The target was a ketosteroid isomerase-like protein from Pseudoteredinibacter.

Target sequence: MTDVLIQTRLQLLKDFAQAWNDHDIDALMACMAEGCRFDSSAGADVFGKRAEGVEAVKASYEAIFTVFPDAKWNEDSHFVAGDRGVSEWRFTGTKADGSSVNLMGCDLFVFEGDKILVKDSYRKNPA

Starting antibody Fv, with its heavy chain (HC) and light chain (LC) each numbered sequentially: VH: EVQLQQSGAELVKAGASVKLSCPASGLTFTVYFDHWVKQRPEQGLEWIGRIYSINGKTKFDPKFQGKATITADTSSNTAYLQLSSLTSEDTAVYYCARFVPGFKFYWGQGTTLTVSS VL: DIQMTQSSSSFSVSLGDRVTITCKATEDLSIFVAWYQQKPGSAPRLLISGASILQTGVPSRFSGSGSGKDYTLSITSLQTEDVATYYCQQILNGSGTFGGGTKLEIK

Folding the sequences together gives this model.
């Protein structure tokens, strides 16, 4: 609605991306709303794997740092349209078998005020 | 290959503090977690906490809050565990373990701490 | 605060047995489980990471499986050198909580 809220949300996405690249779980969770949800890019369900609520979302974020201690979201770019937002990035990291990941991906967001209510993640699927 | 060569055995009086070291060598990783683990004689493994190399942040088991401090010196590639207000319950072997990309843990040989009255 | 429970503290076993050790978590670990072997006087030896990934130099008679809250370490043909204590460890949430351990003893 207001131009200030739009700029606040855009800055929120930039701060969130920085927190991901800093591997800073406290900064990540400070961006999340109380009733937040995270749909990860991989899982058995049509939405991937769903985490609901602050504790489950925090656990899912920390699991990413365990799987990929060297994770980076490179060349990130962001835009906001009302209560929705997008971040685009190139994800790099080392898989459990020692091989590399290098994939484009994006997050679709739903905002609640100056917080992220939903993070819905997608990655390109290598053949 | 990562090799963790922990400091030697310690005999320390109750009430004192001790700082155990875990220098790493053979390292090709700049991003890792350094964990500390306690094992009292004939007891199981107890996770104390860890430090994350990328940001220096620590996490502890609640049992060790206020008892243990974990730090690192990146210039010497060494992690440290400091234990305060030592009691006989702190007599144990202390292991450091480095978790690196690729789901691998490298363990030190352990440091025996004996707390005397 | 995730707790890990191993099904038994000890087993009496015979050579050649198939041995199964189970570990139950209070929360979904999403395969973030490691298994260790420890012999007296030695540091723990990592056997399996990621619930099922066998580590270099570990005999193929060892295997890991599981998902969600329930994980299993199996030894398909027990050898004398497998007499040890076995621990599961959760590595989710940047922590490292261990199960209580399961000691194998030959009859």
């Amino acid at each position: 609605m207001t131009d200030v809220l739009i700029q606040t949300r855009l800055q929120l996405l930039k701060d969130f991306a920085q927190a991901w690249n800093d591997h800073d779980i406290d900064a990540l969770m400070a961006c999340m709303a109380e009733g937040c949800r995270f749909d990860s890019s991989a899982g058995a369900d049509v939405f991937g794997k769903r985490a609901e609520g602050v504790e489950a979302v925090k656990a899912s974020y920390e699991a990413i740092f365990t799987v990929f201690p060297d994770a980076k979201w490179n060349e990130d770019s962001h835009f906001v349209a009302g209560d929705r937002g997008v971040s685009e990035w190139r994800f790099t990291g080392t898989k459990a078998d020692g091989s590399s990941v290098n994939l484009m991906g994006c997050d679709l967001f739903v905002f609640e005020g100056d917080k992220i209510l939903v993070k819905d993640s997608y990655r390109k699927n290598p053949a | 290959e990562v090799q963790l060569q922990q400091s030697g055995a310690e005999l320390v009086k109750a009430g004192a503090s001790v700082k155990l070291s875990c220098p790493a060598s053979g390292l090709t990783f700049t991003v890792y977690f350094d964990h500390w683990v306690k094992q009292r004689p004939e007891q199981g493994l107890e996770w104390i906490g860890r430090i994350y190399s990328i940001n220096g942040k620590t996490k502890f088991d609640p049992k060790f809050q206020g008892k243990a401090t974990i730090t690192a010196d990146t210039s010497s590639n060494t992690a440290y565990l400091q234990l305060s207000s030592l009691t006989s319950e702190d007599t144990a072997v202390y292991y450091c373990a480095r978790f690196v990309p690729g789901f691998k843990f490298y363990w030190g040989q352990g440091t025996t701490l004996t707390v005397s009255s | 605060d995730i707790q890990m429970t191993q099904s038994s503290s000890s087993f009496s076993v015979s050579l050649g047995d198939r041995v199964t050790i189970t570990c139950k978590a209070t929360e979904d670990l999403s395969i973030f489980v490691a298994w260790y072997q420890q012999k007296p006087g030695s540091a723990p030896r990592l056997l399996i990471s990621g619930a099922s990934i066998l580590q270099t130099g570990v005999p193929s008679r060892f295997s890991g499986s599981g998902s969600g809250k329930d994980y299993t370490l199996s030894i398909t043909s027990l050898q004398t050198e497998d007499v040890a204590t076995y621990y599961c460890q959760q590595i989710l949430n940047g922590s490292g909580t261990f199960g209580g351990g399961t000691k194998l003893e030959i009859k």

All structures and binding effects described here were computed rather than measured.

## Round 1: CDR-L3

The mutation was LC Leu92→Phe, at a residue that had packed against Ala63 in a target helix. In the computational screen, it was predicted to strengthen binding, and the variant became the running best.

The phenylalanine covered both Ala59 and Ala63 of the target and formed a backbone-to-backbone hydrogen bond with Ala63. Alanines leave room on a helix face, and the broad ring probably filled it better. Elsewhere, LC Ile53 gained target Asp97, while HC Phe103 lost target Val67 and LC Asn93 lost target Glu62.

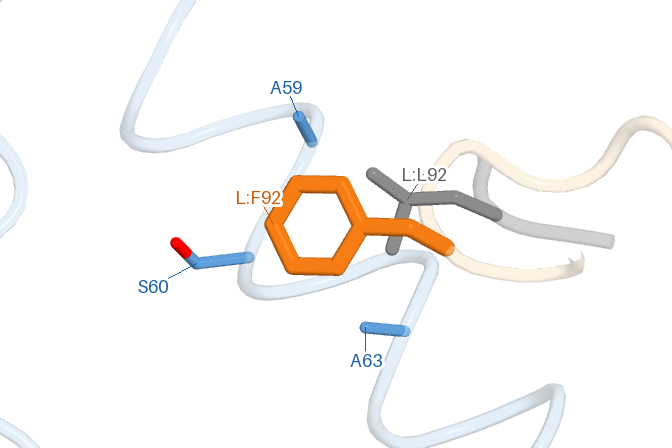
LC Leu92→Phe beside target Ala59, Ser60 and Ala63, with the old side chain gray, the new one orange and target residues blue. The close-ups each come from a single predicted structure, whose polar contacts are dashed; some don't hold up in repeat predictions, and the text doesn't count them.

## Round 2: CDR-H2 and CDR-H3

This round combined HC Tyr52→Arg/Phe99→Tyr. The tyrosine had packed against target His23 and Phe65 and hydrogen-bonded to His23 and the Pro69 backbone, while HC Phe99 had rested on target Thr66 and Pro69. If both mutations were made, binding would probably be severely compromised, so neither was kept.

The variant could not be placed reliably on the target. A flexible, charged arginine may have been a poor substitute for the ring, or the added hydroxyl at HC 99 may not have fitted. The pairing left this unresolved.

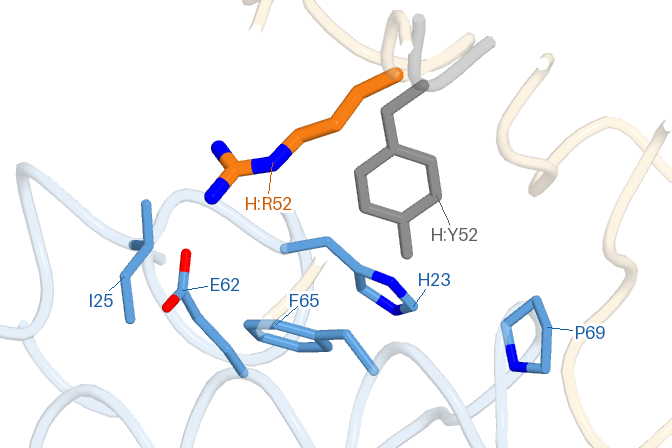
HC Tyr52→Arg laid onto the earlier design's pose, near target His23, Glu62, Phe65 and Pro69.

## Round 3: CDR-H2

HC Tyr52→Ser changed only the residue that bridged target His23, Phe65 and Pro69. Predicted affinity fell sharply, and the running best stood.

Again, no dependable model of the complex emerged. Serine kept a hydroxyl but lacked the ring and its reach, suggesting that this site needed packing and hydrogen bonding from one long, rigid side chain.

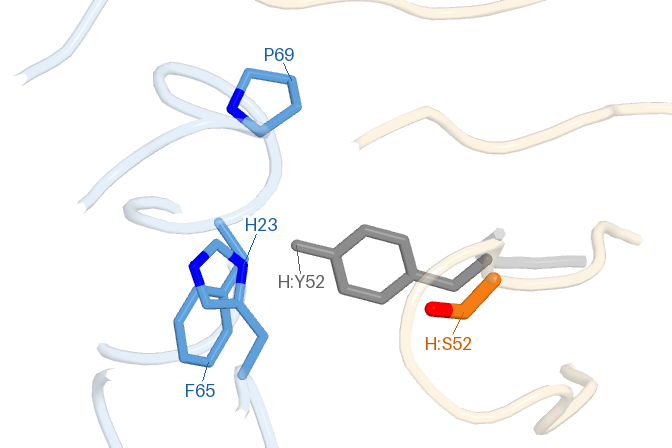
HC Tyr52→Ser laid onto the earlier design's pose, near target His23, Phe65 and Pro69.

## Round 4: CDR-H3 and CDR-L1

HC Phe103→Ala/LC Phe32→Leu replaced two aromatic rings. The first had touched target Ala96, and the second target Ala63 and Val67. The screen predicted much stronger binding, and both mutations entered the running best.

The smaller residues kept the same partners, and LC Ile53 lost target Asp97, so the contacts did not explain the gain. One or both rings may have crowded this part of the interface, but neither mutation could be credited alone.

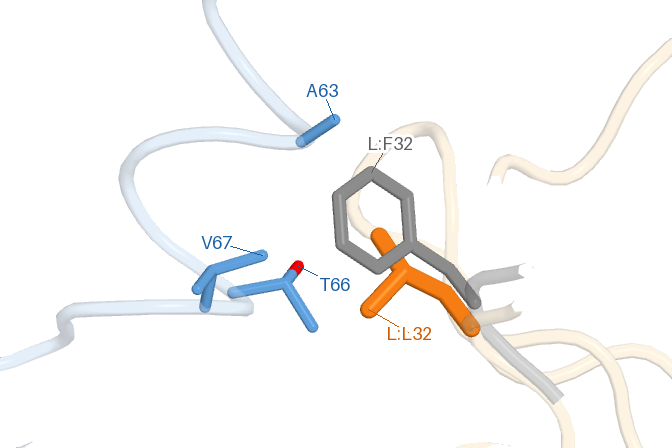
LC Phe32→Leu beside target Ala63, Thr66 and Val67.

## Round 5: CDR-H2 and CDR-H3

Next came HC Tyr52→Asp/Ala103→Leu. The tyrosine still spanned target His23, Phe65 and Pro69, and the alanine lay against target Ala96. With these mutations, binding would probably be weaker, and the pair was set aside.

The aspartate only grazed target His23, losing the tyrosine's packing and hydrogen bonds. The leucine reached target Thr66 as well as Ala96, and HC Val31 picked up target Asp70. The missing tyrosine seemed the likelier cause, consistent with round 3.

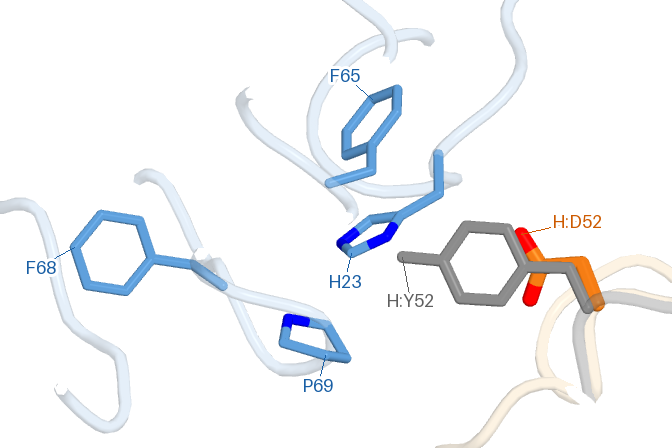
HC Tyr52→Asp near target His23, Phe65, Phe68 and Pro69.

## Round 6: CDR-H2 and CDR-H3

HC Ile54→Gln/Gly102→Gln introduced two glutamines. The isoleucine had packed on target His23, while the glycine had skimmed target Thr94, Lys95, Ala96 and Gly98. Expected affinity dropped steeply, and both mutations were discarded.

The modelling gave no trustworthy binding position. There may have been no room for a side chain at HC 102, or the loop may have needed glycine's backbone freedom. Losing the hydrophobic contact at HC 54 could also have contributed.

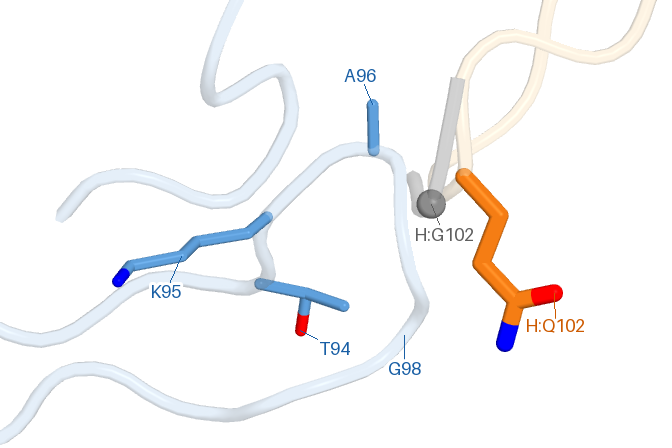
HC Gly102→Gln beside target Thr94, Lys95, Ala96 and Gly98.

## Round 7: CDR-H2

HC Asn55→Asp altered a residue that had hydrogen-bonded to the backbone of target Asp22 and His23. In the screen, it was predicted to weaken binding greatly, and the asparagine stayed.

How this variant would sit on the target was uncertain. Aspartate matches asparagine in size, but its side chain cannot normally donate a hydrogen bond to a backbone carbonyl. It would also bring negative charge toward target Asp22, Asp24 and Asp26, so lost bonding and repulsion were both plausible.

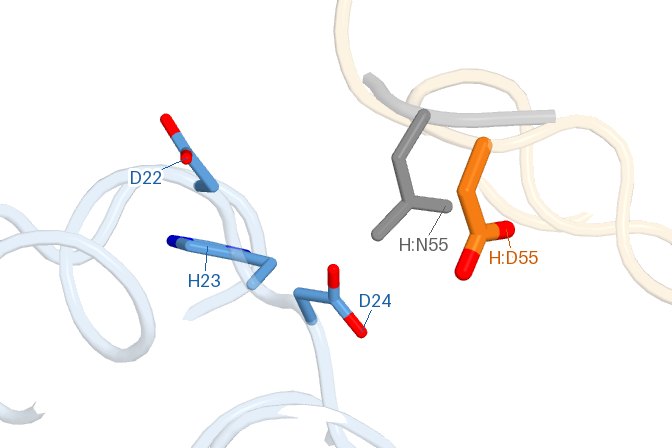
HC Asn55→Asp beside target Asp22, His23 and Asp24.

## Round 8: CDR-L1 and CDR-L2

The mutations were LC Leu32→Met/Ile53→Val. The leucine had packed on target Ala63 and Val67, and the isoleucine had only brushed target Ala96. Were both made, binding would probably suffer badly, so the running best was unchanged.

The methionine contacted target Thr66 and Val67, and the valine met target Asp97. Target Thr66 exchanged its hydrogen bond with the LC Ile91 backbone for one with LC Gly94, and gained HC Phe33. Two salt bridges disappeared, HC Arg50 to target Glu62 and HC Lys57 to target Asp24. These scattered changes suggested that the antibody had shifted, though either mutation could have been responsible.

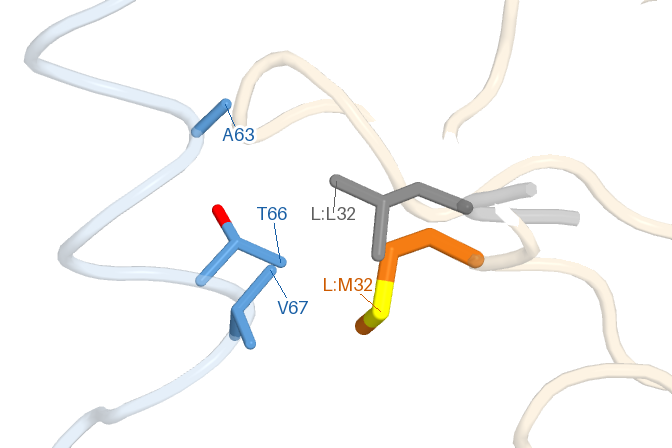
LC Leu32→Met beside target Ala63, Thr66 and Val67.

## Round 9: CDR-H3

HC Ala103→Leu was tried alone, replacing the alanine that touched target Ala96. Predicted affinity improved, and this became the running best.

The leucine bridged target Thr66 and Ala96. LC Leu32 also gained target Thr66, and HC Val31 gained target Asp70. A medium-sized aliphatic side chain apparently filled space that alanine left empty, while being less bulky than the original phenylalanine. The result also pointed to HC Tyr52→Asp as the source of the predicted loss in round 5.

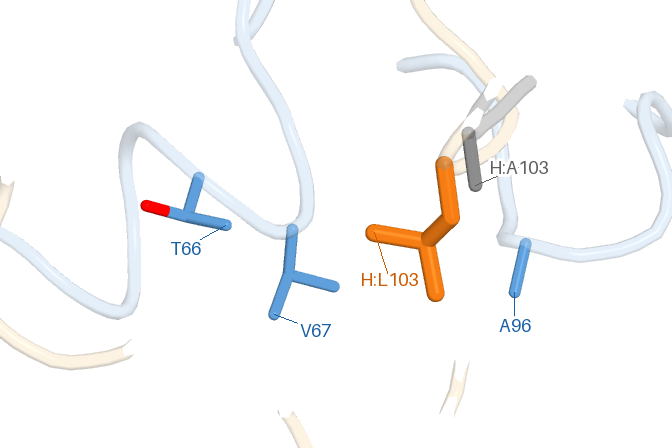
HC Ala103→Leu beside target Thr66, Val67 and Ala96.

## Round 10: CDR-H1

HC Phe33→Leu replaced a ring that had packed against target Phe65 and Pro69. The screen predicted weaker binding, and the phenylalanine was retained.

The leucine lost target Phe65 and made only marginal contact with Pro69. Target Glu62 also switched its salt bridge from HC Arg50 to HC Lys59. Aromatic faces pack well against proline and other aromatics, so hydrophobicity without the ring's shape and reach was probably insufficient.

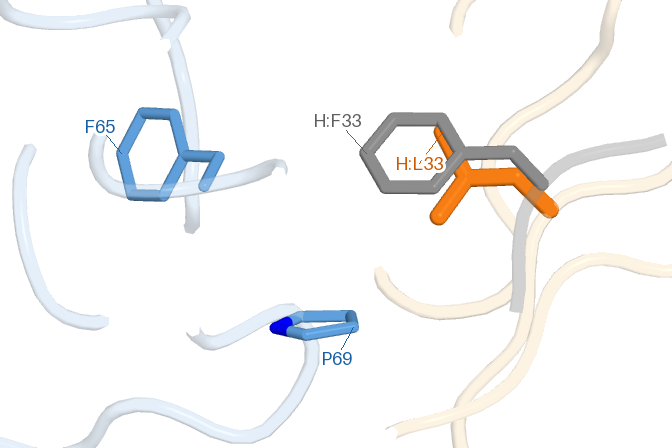
HC Phe33→Leu near target Phe65 and Pro69.

## Round 11: CDR-H3

HC Pro101→Arg changed a residue nestled against target Pro69, Asp70 and Thr94. If it were made, binding would probably be heavily impaired, and it was not carried forward.

The arginine kept only the contact with target Thr94 and formed no salt bridge with Asp70. Proline's compact ring likely fitted this spot while holding the loop in shape, neither of which a long, flexible side chain could readily do.

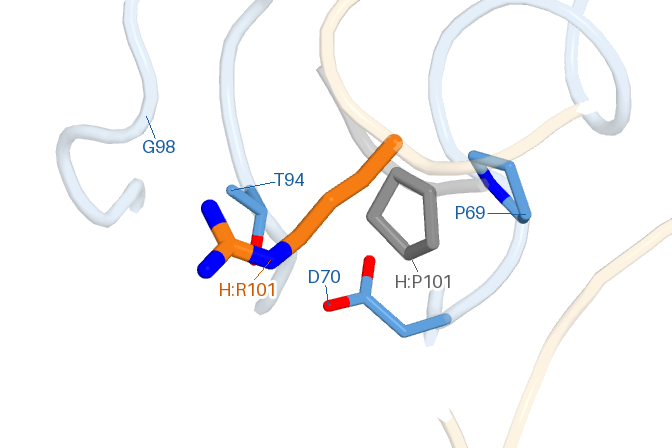
HC Pro101→Arg near target Pro69, Asp70, Thr94 and Gly98.

## Round 12: CDR-H1

HC Val31→Asp put a charge where valine had packed on target Pro69 and Asp70. Computed affinity declined, and the valine remained.

The aspartate touched the same two residues, although HC Leu103 lost target Thr66. A carboxylate next to target Asp70 was probably repelled, and it offered a poorer surface to the nonpolar Pro69.

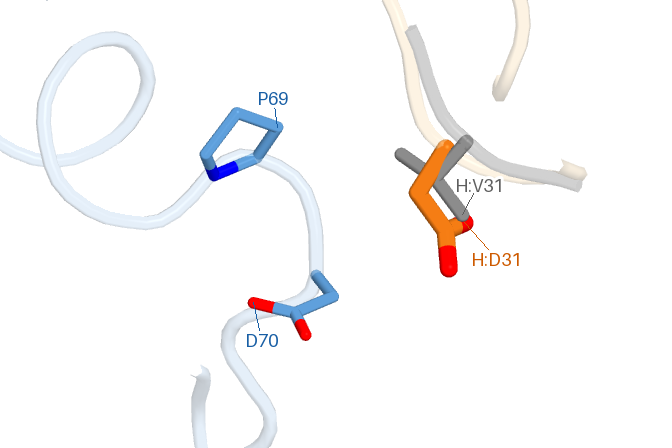
HC Val31→Asp beside target Pro69 and Asp70.

## Round 13: CDR-H2

HC Lys57→Leu removed a lysine that had formed salt bridges with target Asp24 and Asp26. In the screen, it was predicted to leave binding about the same, and the running best kept its lysine.

The leucine packed on target Asp24 instead. The salt bridges may have contributed little, as is common when water competes for the charges, or the new packing may have offset their loss.

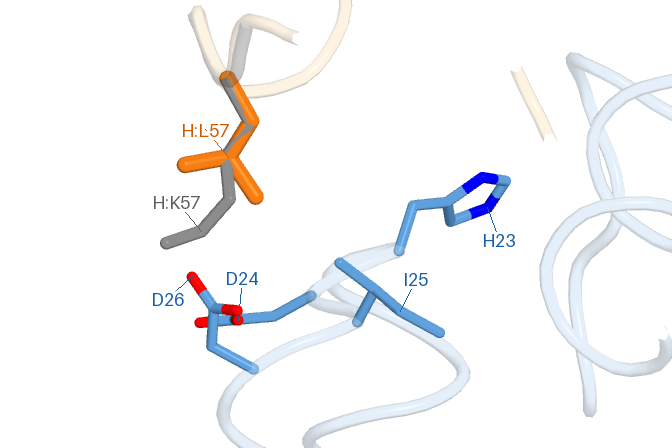
HC Lys57→Leu near target His23, Asp24, Ile25 and Asp26.

## Round 14: CDR-L3

LC Ile91→Val/Phe92→Leu trimmed two neighbors. The isoleucine had packed on target Thr66 and hydrogen-bonded to it through its backbone. The phenylalanine had covered target Ala59 and Ala63, with a backbone hydrogen bond to the latter. With both mutations, binding would probably be far weaker, and neither was adopted.

The valine preserved both interactions with target Thr66, but the leucine kept only its packing on Ala63. HC Leu103 lost target Thr66, and target Glu62 traded HC Arg50 for HC Lys59. Undoing round 1 likely accounted for some of the decline, although the valine's share was not isolated.

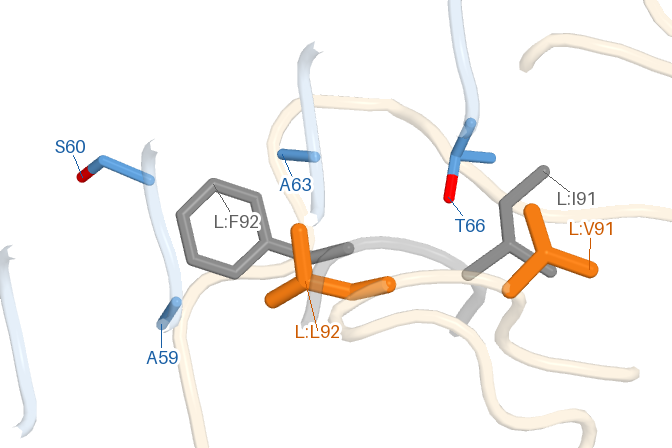
LC Ile91→Val/Phe92→Leu beside target Ala59, Ser60, Ala63 and Thr66.

## The resulting design

The best design overall came from round 9 and carried HC Phe103→Leu/LC Phe32→Leu/LC Leu92→Phe. It was predicted to bind far better than the starting antibody, and its interface was modelled with confidence.

Its sequence was: VH: EVQLQQSGAELVKAGASVKLSCPASGLTFTVYFDHWVKQRPEQGLEWIGRIYSINGKTKFDPKFQGKATITADTSSNTAYLQLSSLTSEDTAVYYCARFVPGLKFYWGQGTTLTVSS VL: DIQMTQSSSSFSVSLGDRVTITCKATEDLSILVAWYQQKPGSAPRLLISGASILQTGVPSRFSGSGSGKDYTLSITSLQTEDVATYYCQQIFNGSGTFGGGTKLEIK

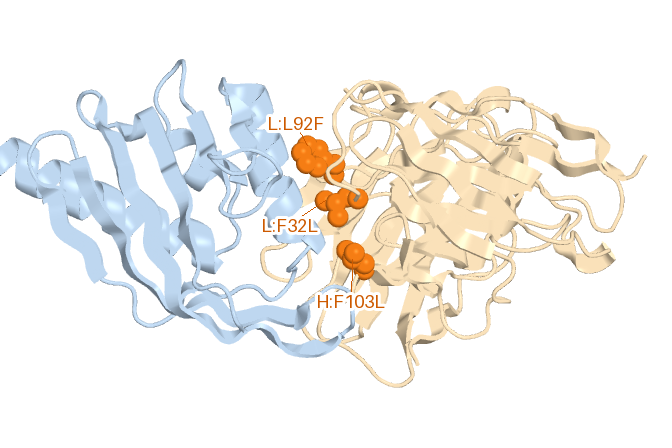
The whole final complex, with the target pale blue, the binder pale orange and side chains that differ from the start shown as orange spheres.

## What the target wants

The predictions favored closely fitted hydrophobic side chains along the target surface from Ala59 to Pro69. Aromatics suited LC 92, over target Ala59 and Ala63, and HC 33, against target Phe65 and Pro69. Around target Thr66, Val67 and Ala96, leucines at HC 103 and LC 32 were the preferred combination, though the latter was never tested alone. LC Ile91 and HC Phe99 completed the packing on target Thr66.

Near target His23, the models favored HC Tyr52 for its ring and hydrogen bonds, and a neutral donor, HC Asn55, facing the target backbone. Target Pro69 and Asp70 were best met by the compact, nonpolar HC Pro101 and Val31. HC Lys57 appeared replaceable despite its salt bridges, while the contacts of LC Asp28 and Ser30 with target Lys49 went untested.

The predictions argued against shrinking HC Tyr52 or Phe33, putting arginine at HC 101, or placing acidic residues near target Asp22, Asp24 or Asp70. They also gave reason for caution with HC Ile54 and Gly102, although those were only changed together.